The starting design was a 79-residue helical minibinder with no dependable predicted position on its target, the sporulation and cell division protein SsgA from Nakamurella. All structures and binding changes described here were computed, not observed in an experiment.

Target sequence: MYDFNTVEYRMTATVTEMVLISDPTMPPVHAELRYRSDDPFAVQLLLSIDQSPAITWVFGRDLLVEGVQAPAGIGDVQVFPVLDGTVIELRSGEQVASLLAHTQDLAAFLDHSIEIVPSGSESAYFEIEADLRDLPIHDAFEA

Starting binder: MSERERRKAEAIAQLRRYLEAGRLLPSYVRANVVVGLMPFEVEKPEDIAEELERAKRGDYSEETRDWLIERLIEVLEEA

Folding the sequences together gives this model.
């Protein structure tokens, strides 16, 4: 069944090249950062190395905003500045990937995302969506 | 002052600020040891390289972390 009442969203994306510094060969990694206004607290990081399929990580936008300035994160995603760049460290079980990124690319992406949904305004976008869900439209909650 | 010298001075200032604040996380120290000298085209001294191998095993004391950052500052100051 089609639902023509789907809420529109705005999106920005930035493509950048990172370096996998946890690998001794330090190979380049194709990276794309995405932000969507319908998921306003999160950013998506899409990574590809050579012929590997892209993998997607999702984490807090605030984590990235903080991490370009000072070490941030206590879980599977940690972000911190280094002398010439920003490191995004990704943990999955015992495996750790450390990615060196250009801070200016991260900053530009974050600026664009904040133009879409300002920092501190994220809840308003969920509140608007929740109000729309109060309409008598069945079954948003069926798995 | 050249762009390189300005970036070096900023790097030293950043390292000192975090060292004095006493908030050196192992991941921060490891990452800067691995890549902090690359922009300056400076060879990593053997003592730092040996300590990096210990760090890869997760064997970081606060004293080792402080020592590594102090050594990076010394290397940058001499470059």
């Amino acid at each position: 069944m089609y639902d023509f009442n789907t809420v529109e969203y705005r999106m920005t994306a930035t493509v950048t090249e990172m370096v996998l510094i946890s690998d001794p060969t330090m190979p380049p990694v194709h990276a794309e950062l995405r932000y969507r206004s319908d998921d306003p607290f999160a950013v998506q990081l899409l990574l590809s190395i050579d012929q590997s399929p892209a993998i997607t990580w999702v984490f807090g936008r605030d984590l990235l905003v903080e991490g370009v300035q000072a070490p941030a994160g206590i879980g599977d995603v940690q972000v911190f500045p280094v002398l010439d760049g920003t490191v995004i460290e990704l943990r999955s079980g015992e495996q750790v990937a450390s990615l060196l990124a250009h801070t200016q690319d991260l900053a530009a992406f974050l600026d664009h995302s904040i133009e879409i949904v300002p920092s501190g305004s994220e809840s308003a976008y969920f509140e608007i969506e929740a109000d729309l869900r109060d309409l008598p439209i069945h079954d948003a909650f069926e798995a | 002052m050249s762009e390189r010298e300005r970036r070096k001075a900023e790097a030293i200032a950043q390292l000192r600020r975090y060292l004095e604040a006493g908030r050196l996380l192992p991941s921060y120290v490891r990452a800067n040891v691995v890549v902090g000298l690359m922009p300056f085209e400076v060879e990593k001294p053997e003592d730092i390289a040996e300590e990096l191998e210990r760090a890869k095993r997760g064997d970081y004391s606060e004293e080792t972390r402080d020592w590594l950052i102090e050594r990076l500052i010394e290397v940058l100051e001499e470059a």

## Design 1: Q14H and Y28A

Together, Q14H and Y28A reduced predicted target engagement relative to the start. Neither the original nor this variant, altered in helices 1 and 2, could be placed reliably, so contacts offered no explanation.

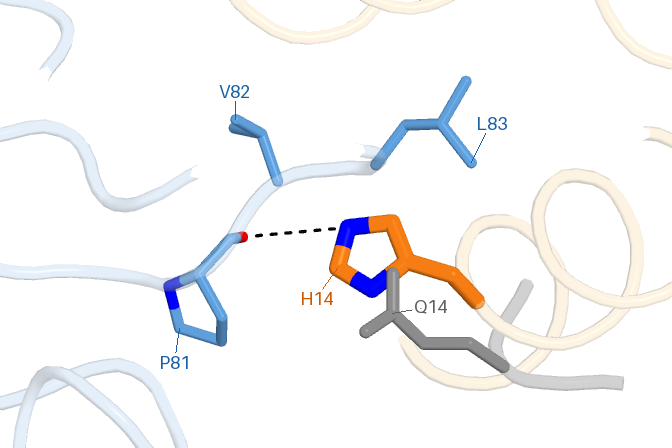
Q14H near target Pro81, Val82 and Leu83, with the old side chain gray, the new one orange and target residues blue. Here and below, any dashes link polar atoms that lie close in one sampled model; some don't hold up in repeat predictions, and the text doesn't count them.

## Design 2: S27P

With S27P in place, the target was predicted to be engaged less well. Proline restricts the backbone, but its role in helix 2 was unclear while the binder's position remained unsettled.

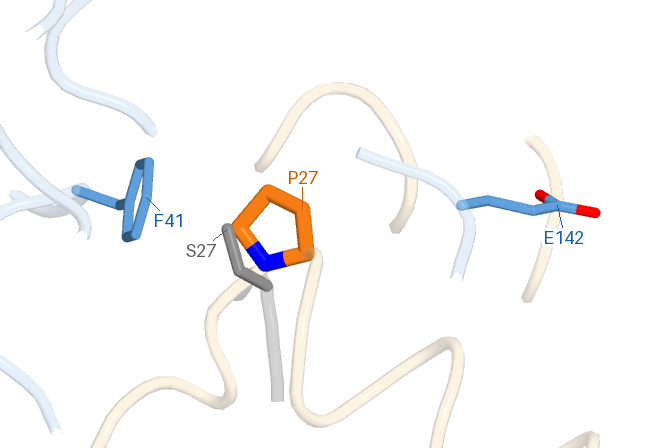
S27P with target Phe41 and Glu142, the old binder overlaid on the new pose.

## Design 3: R30V

Introduced into the binder, R30V compromised predicted affinity. Helix 2 lost a positive charge, though there was no trustworthy interface to show whether that was the cause.

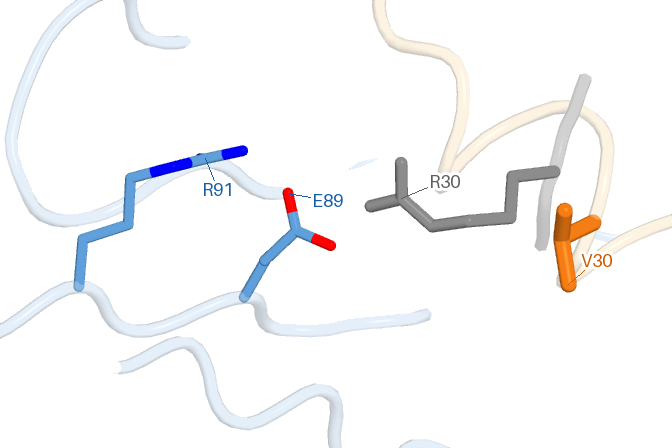
R30V beside target Glu89 and Arg91.

## Design 4: L15A and V34F

The pair L15A and V34F lowered computed engagement. A side chain shrank in helix 1 and another grew in helix 2, with placement still uncertain and neither effect separable.

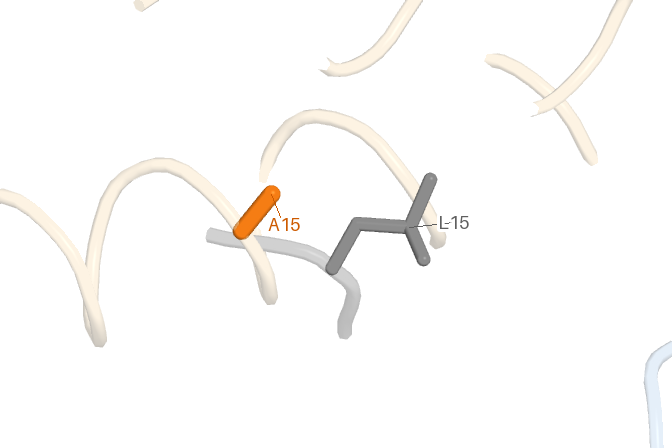
L15A, the old binder overlaid on the new pose, with no target residue nearby.

## Design 5: R7Y and A31I

With R7Y and A31I, modelled binding was worse. An aromatic ring in helix 1 and a branched side chain in helix 2 yielded no credible pose to interpret.

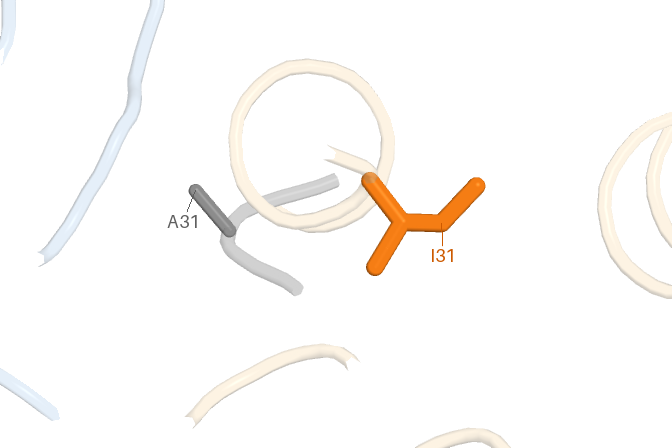
A31I, the old binder overlaid on the new pose, with no target residue in range.

## Design 6: A31M and P39R

The replacements A31M and P39R roughly conserved predicted affinity. Both put long side chains on helix 2 without settling the binder's position, and the starting design remained the running best.

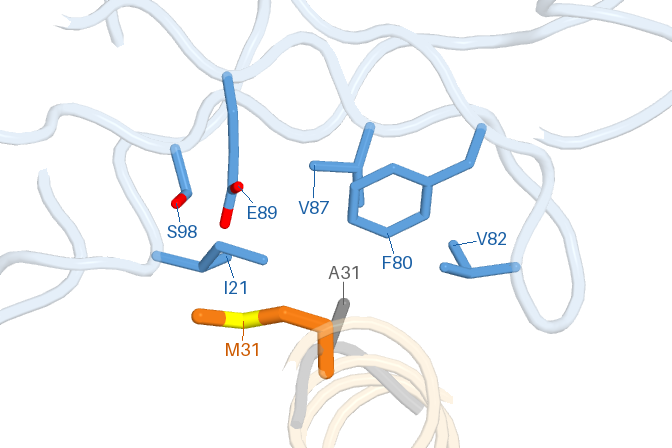
A31M among target Ile21, Phe80, Val82, Val87 and Glu89.

## Design 7: P39I

On its own, P39I improved predicted engagement and became the running best. The binder now had a defined pose, with Ile39 against target Asp84. Proline lacks the backbone hydrogen that helices use for bonding, so removing it may have steadied helix 2. Arginine had brought no gain here alongside A31M, however, suggesting that isoleucine's packing also mattered.

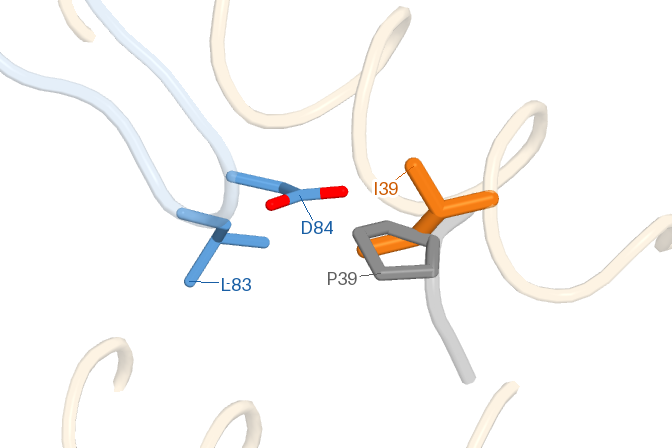
P39I beside target Leu83 and Asp84.

## Design 8: Q14N

With Q14N added, predicted binding fell below the running best. Gln14 in helix 1 had rested against Leu83 in a target loop. Asparagine, one carbon shorter, only grazed it, suggesting that reach mattered.

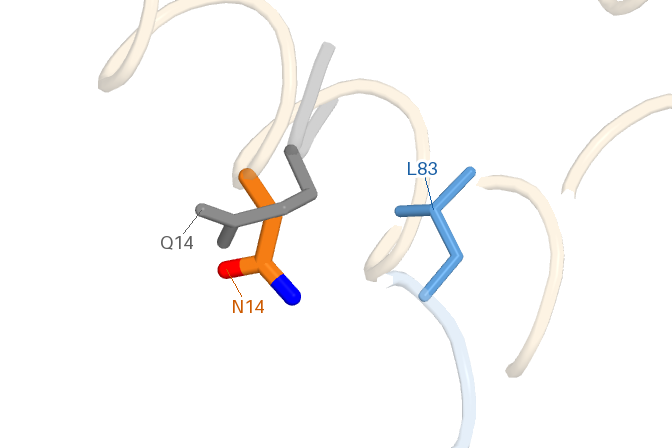
Q14N next to target Leu83.

## Design 9: V35I and G36S

Introducing V35I and G36S severely compromised predicted affinity. In helix 2, Val35 had nestled against target Val82 and Leu100, while Gly36 brushed target Leu83. Afterward the pose was unreliable, perhaps because one or both larger residues crowded a close fit.

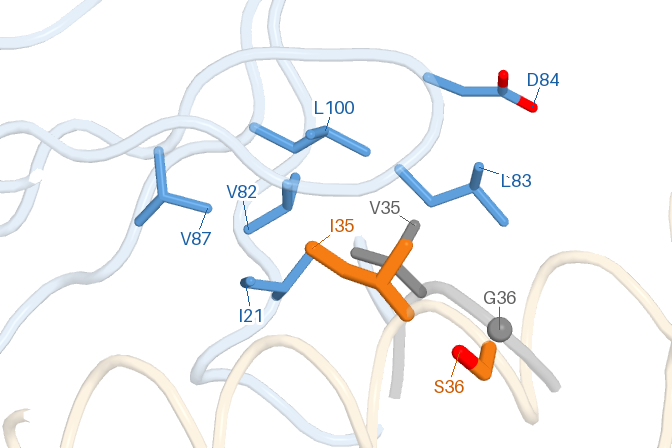
V35I and G36S facing target Val82, Leu83, Asp84 and Leu100.

## Design 10: S27P and Y28I

Combined, S27P and Y28I greatly improved computed engagement, and both were carried forward. Binder Ser27 had hydrogen-bonded to target Glu89, whereas Pro27 lay against target Phe80. Ile28 kept the tyrosine's contacts with target Pro71 and Phe80.

This end of helix 2 plausibly made a better nonpolar match for those two rings. Yet S27P alone had hurt the starting design, so any benefit from proline apparently depended on context, and neither replacement could take sole credit.

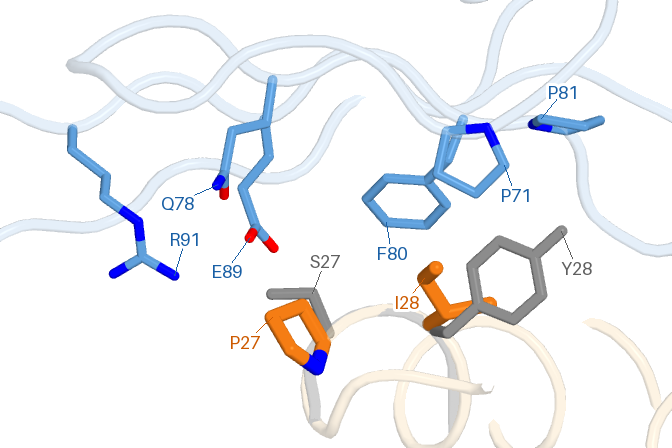
S27P and Y28I near target Pro71, Phe80 and Glu89.

## Design 11: A31D

With A31D in place, the target was predicted to be engaged far worse. Ala31 in helix 2 had sat against target Phe80. Aspartate also reached target Ile21 and Val87, but came close to the negatively charged Glu89. Repulsion and the cost of burying a charge probably outweighed the added contact.

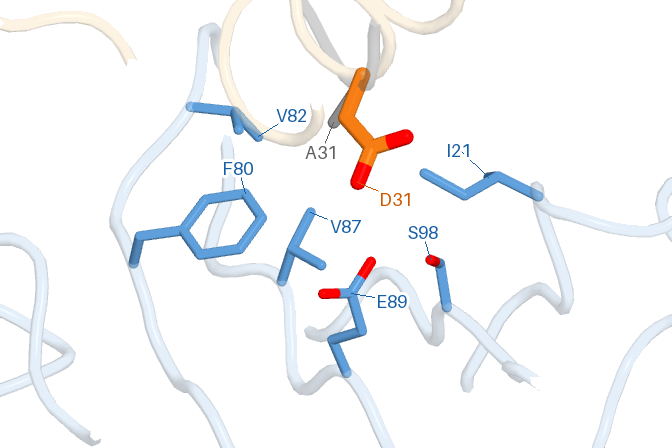
A31D among target Ile21, Phe80, Val87 and Glu89.

## Design 12: A11G

Introduced into helix 1, A11G weakened predicted affinity. Alanine's methyl group had leaned on target Leu83, which glycine hardly reached. Glycine's flexibility may also have loosened the helix.

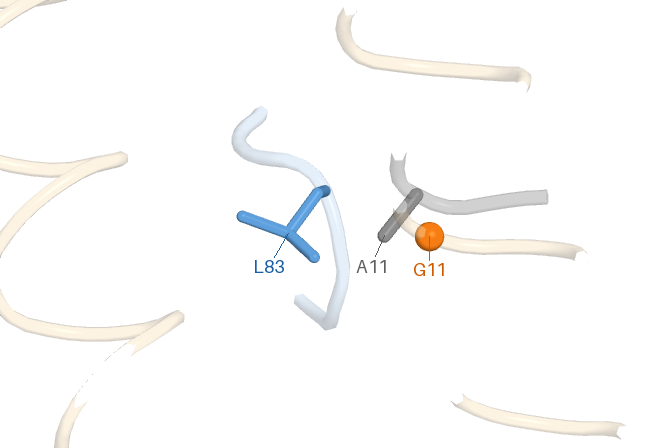
A11G beside target Leu83.

## Design 13: L37F

The replacement L37F sharply reduced modelled engagement. Neither side chain at this helix 2 position kept contact with the target, so the interface did not explain the loss. The ring might have disturbed the binder's own packing.

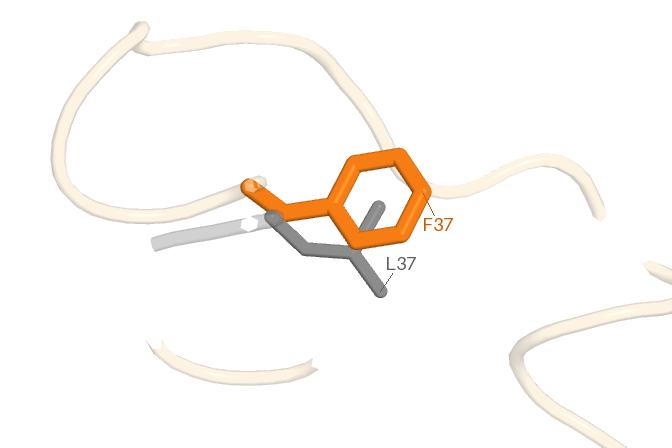
L37F, with no target residue close enough to show.

## Design 14: Y18M and K56R

With Y18M and K56R, predicted binding was about as good as the running best's, and the pair was not kept. Methionine in helix 1 gave up tyrosine's glancing contacts with target Pro81, Val82 and Leu83, which seemed dispensable. Position 56 in helix 3 had no lasting target contact either way.

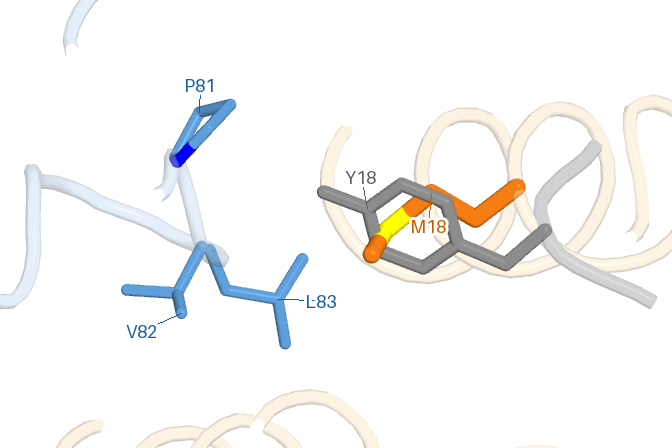
Y18M near target Pro81, Val82 and Leu83.

## Design 15: A31V

Placed in the binder, A31V caused a large loss of predicted affinity. Alanine had fitted against target Phe80, but the valine variant could not be positioned with confidence. Since valine is uncharged, its branched bulk was the likely problem. Methionine had seemed tolerated here, but only alongside P39R in a binder that already lacked a clear pose.

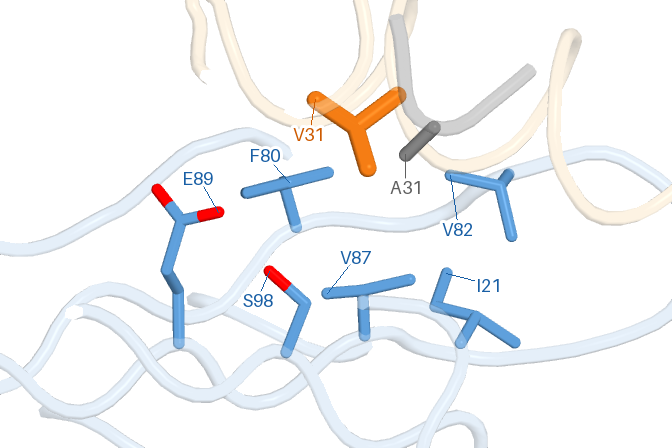
A31V overlaid on the earlier design's pose, near target Ile21, Phe80, Val82 and Val87.

## Design 16: N32I and V42I

Together, N32I and V42I greatly reduced computed engagement. Asn32 in helix 2 had touched target Val82 and hydrogen-bonded to the backbone of Leu83. Isoleucine contacted both but could not form that bond, while binder Val35 gained contact with target Val82. Position 42, in a binder loop, stayed out of the interface, making the lost bond the likelier cause.

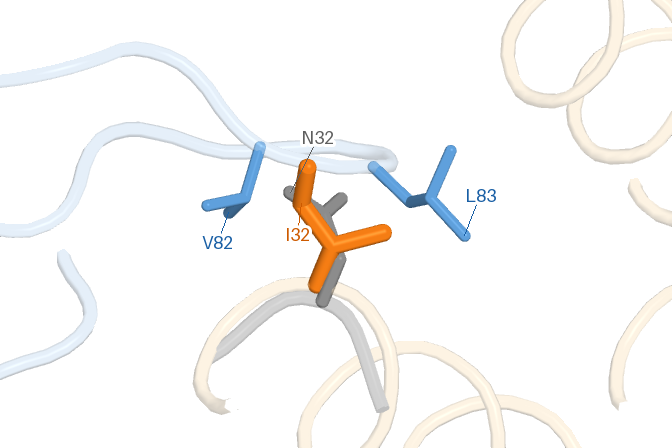
N32I against target Val82 and Leu83.

## Design 17: Y18M and I28V

With Y18M and I28V in place, the target was predicted to be engaged better, giving a new running best. Val28 retained isoleucine's contacts with target Pro71 and Phe80, while Met18 again shed tyrosine's faint ones. Because Y18M had changed little alongside K56R, a neater fit by the smaller valine was plausible, though it was never tested alone.

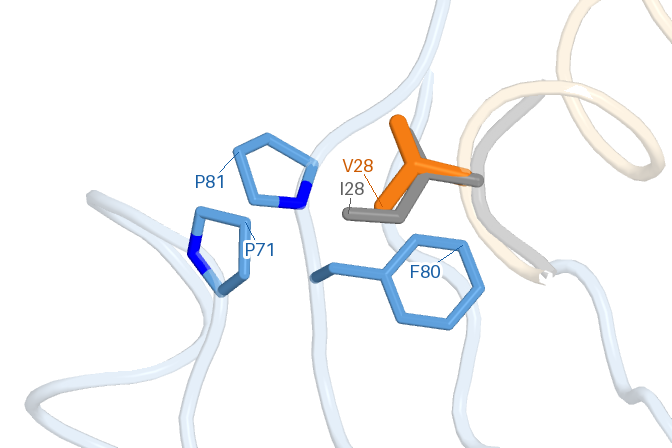
I28V beside target Pro71, Phe80 and Pro81.

## Design 18: L15I and R30M

Introduced together, L15I and R30M compromised predicted affinity. Position 15 in helix 1 still pressed on target Leu83. Arg30 in helix 2 had formed a salt bridge with target Glu89, despite the nearby positive charge of target Arg91, whereas methionine found no stable partner. Losing the attraction probably cost more than relieving the repulsion gained, although L15I may have contributed.

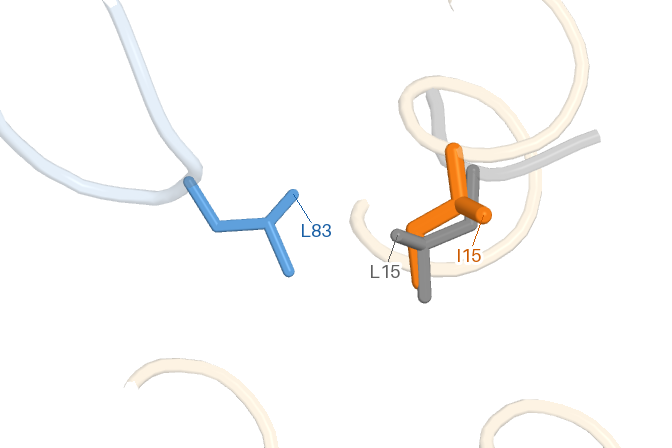
L15I next to target Leu83.

## Design 19: N32I and V35A

The pair N32I and V35A left predicted engagement far below the running best. It removed the side chain bonding to target Leu83's backbone and trimmed the valine resting on target Leu83 and Leu100. No reliable pose remained, and either loss could have been responsible.

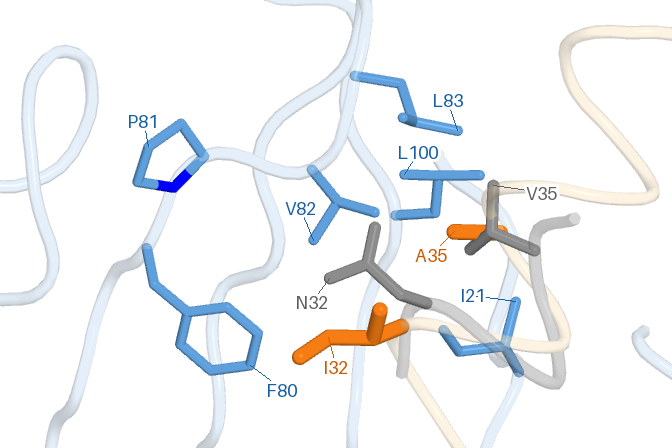
N32I and V35A near target Val82, Leu83 and Leu100.

## What this target wants

The best overall was design 17, which carried Y18M, S27P, Y28V and P39I. It had a confidently modelled interface and was predicted to bind far better than the start.

Final binder: MSERERRKAEAIAQLRRMLEAGRLLPPVVRANVVVGLMIFEVEKPEDIAEELERAKRGDYSEETRDWLIERLIEVLEEA

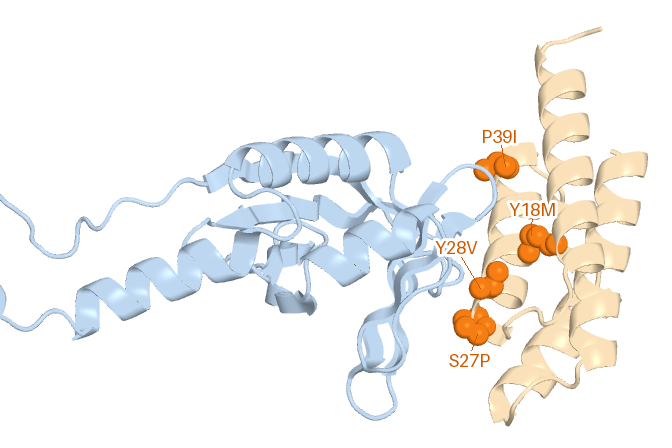
The final complex, with the target pale blue, the binder pale orange and side chains that differ from the start as orange spheres.

The predictions favored a compact, mostly nonpolar face on helix 2. Binder Pro27, Val28 and Ala31 covered target Phe80, with Val28 and the binder loop's Leu25 meeting target Pro71. Farther along, Val35 met target Leu83 and Leu100, Met38 met target Met26, and Ile39 met target Asp84. From helix 1, Ala11, Gln14 and Leu15 gathered around target Leu83, where shortening residue 11 or 14 was unfavorable.

Two polar contacts also appeared worth keeping, although the evidence at the settled interface came from paired replacements: Asn32's hydrogen bond to the backbone of target Leu83, and Arg30's salt bridge with target Glu89. The predictions argued against negative charge or branching at binder position 31, enlarging positions 35 and 36 together, phenylalanine at 37 and proline at 39.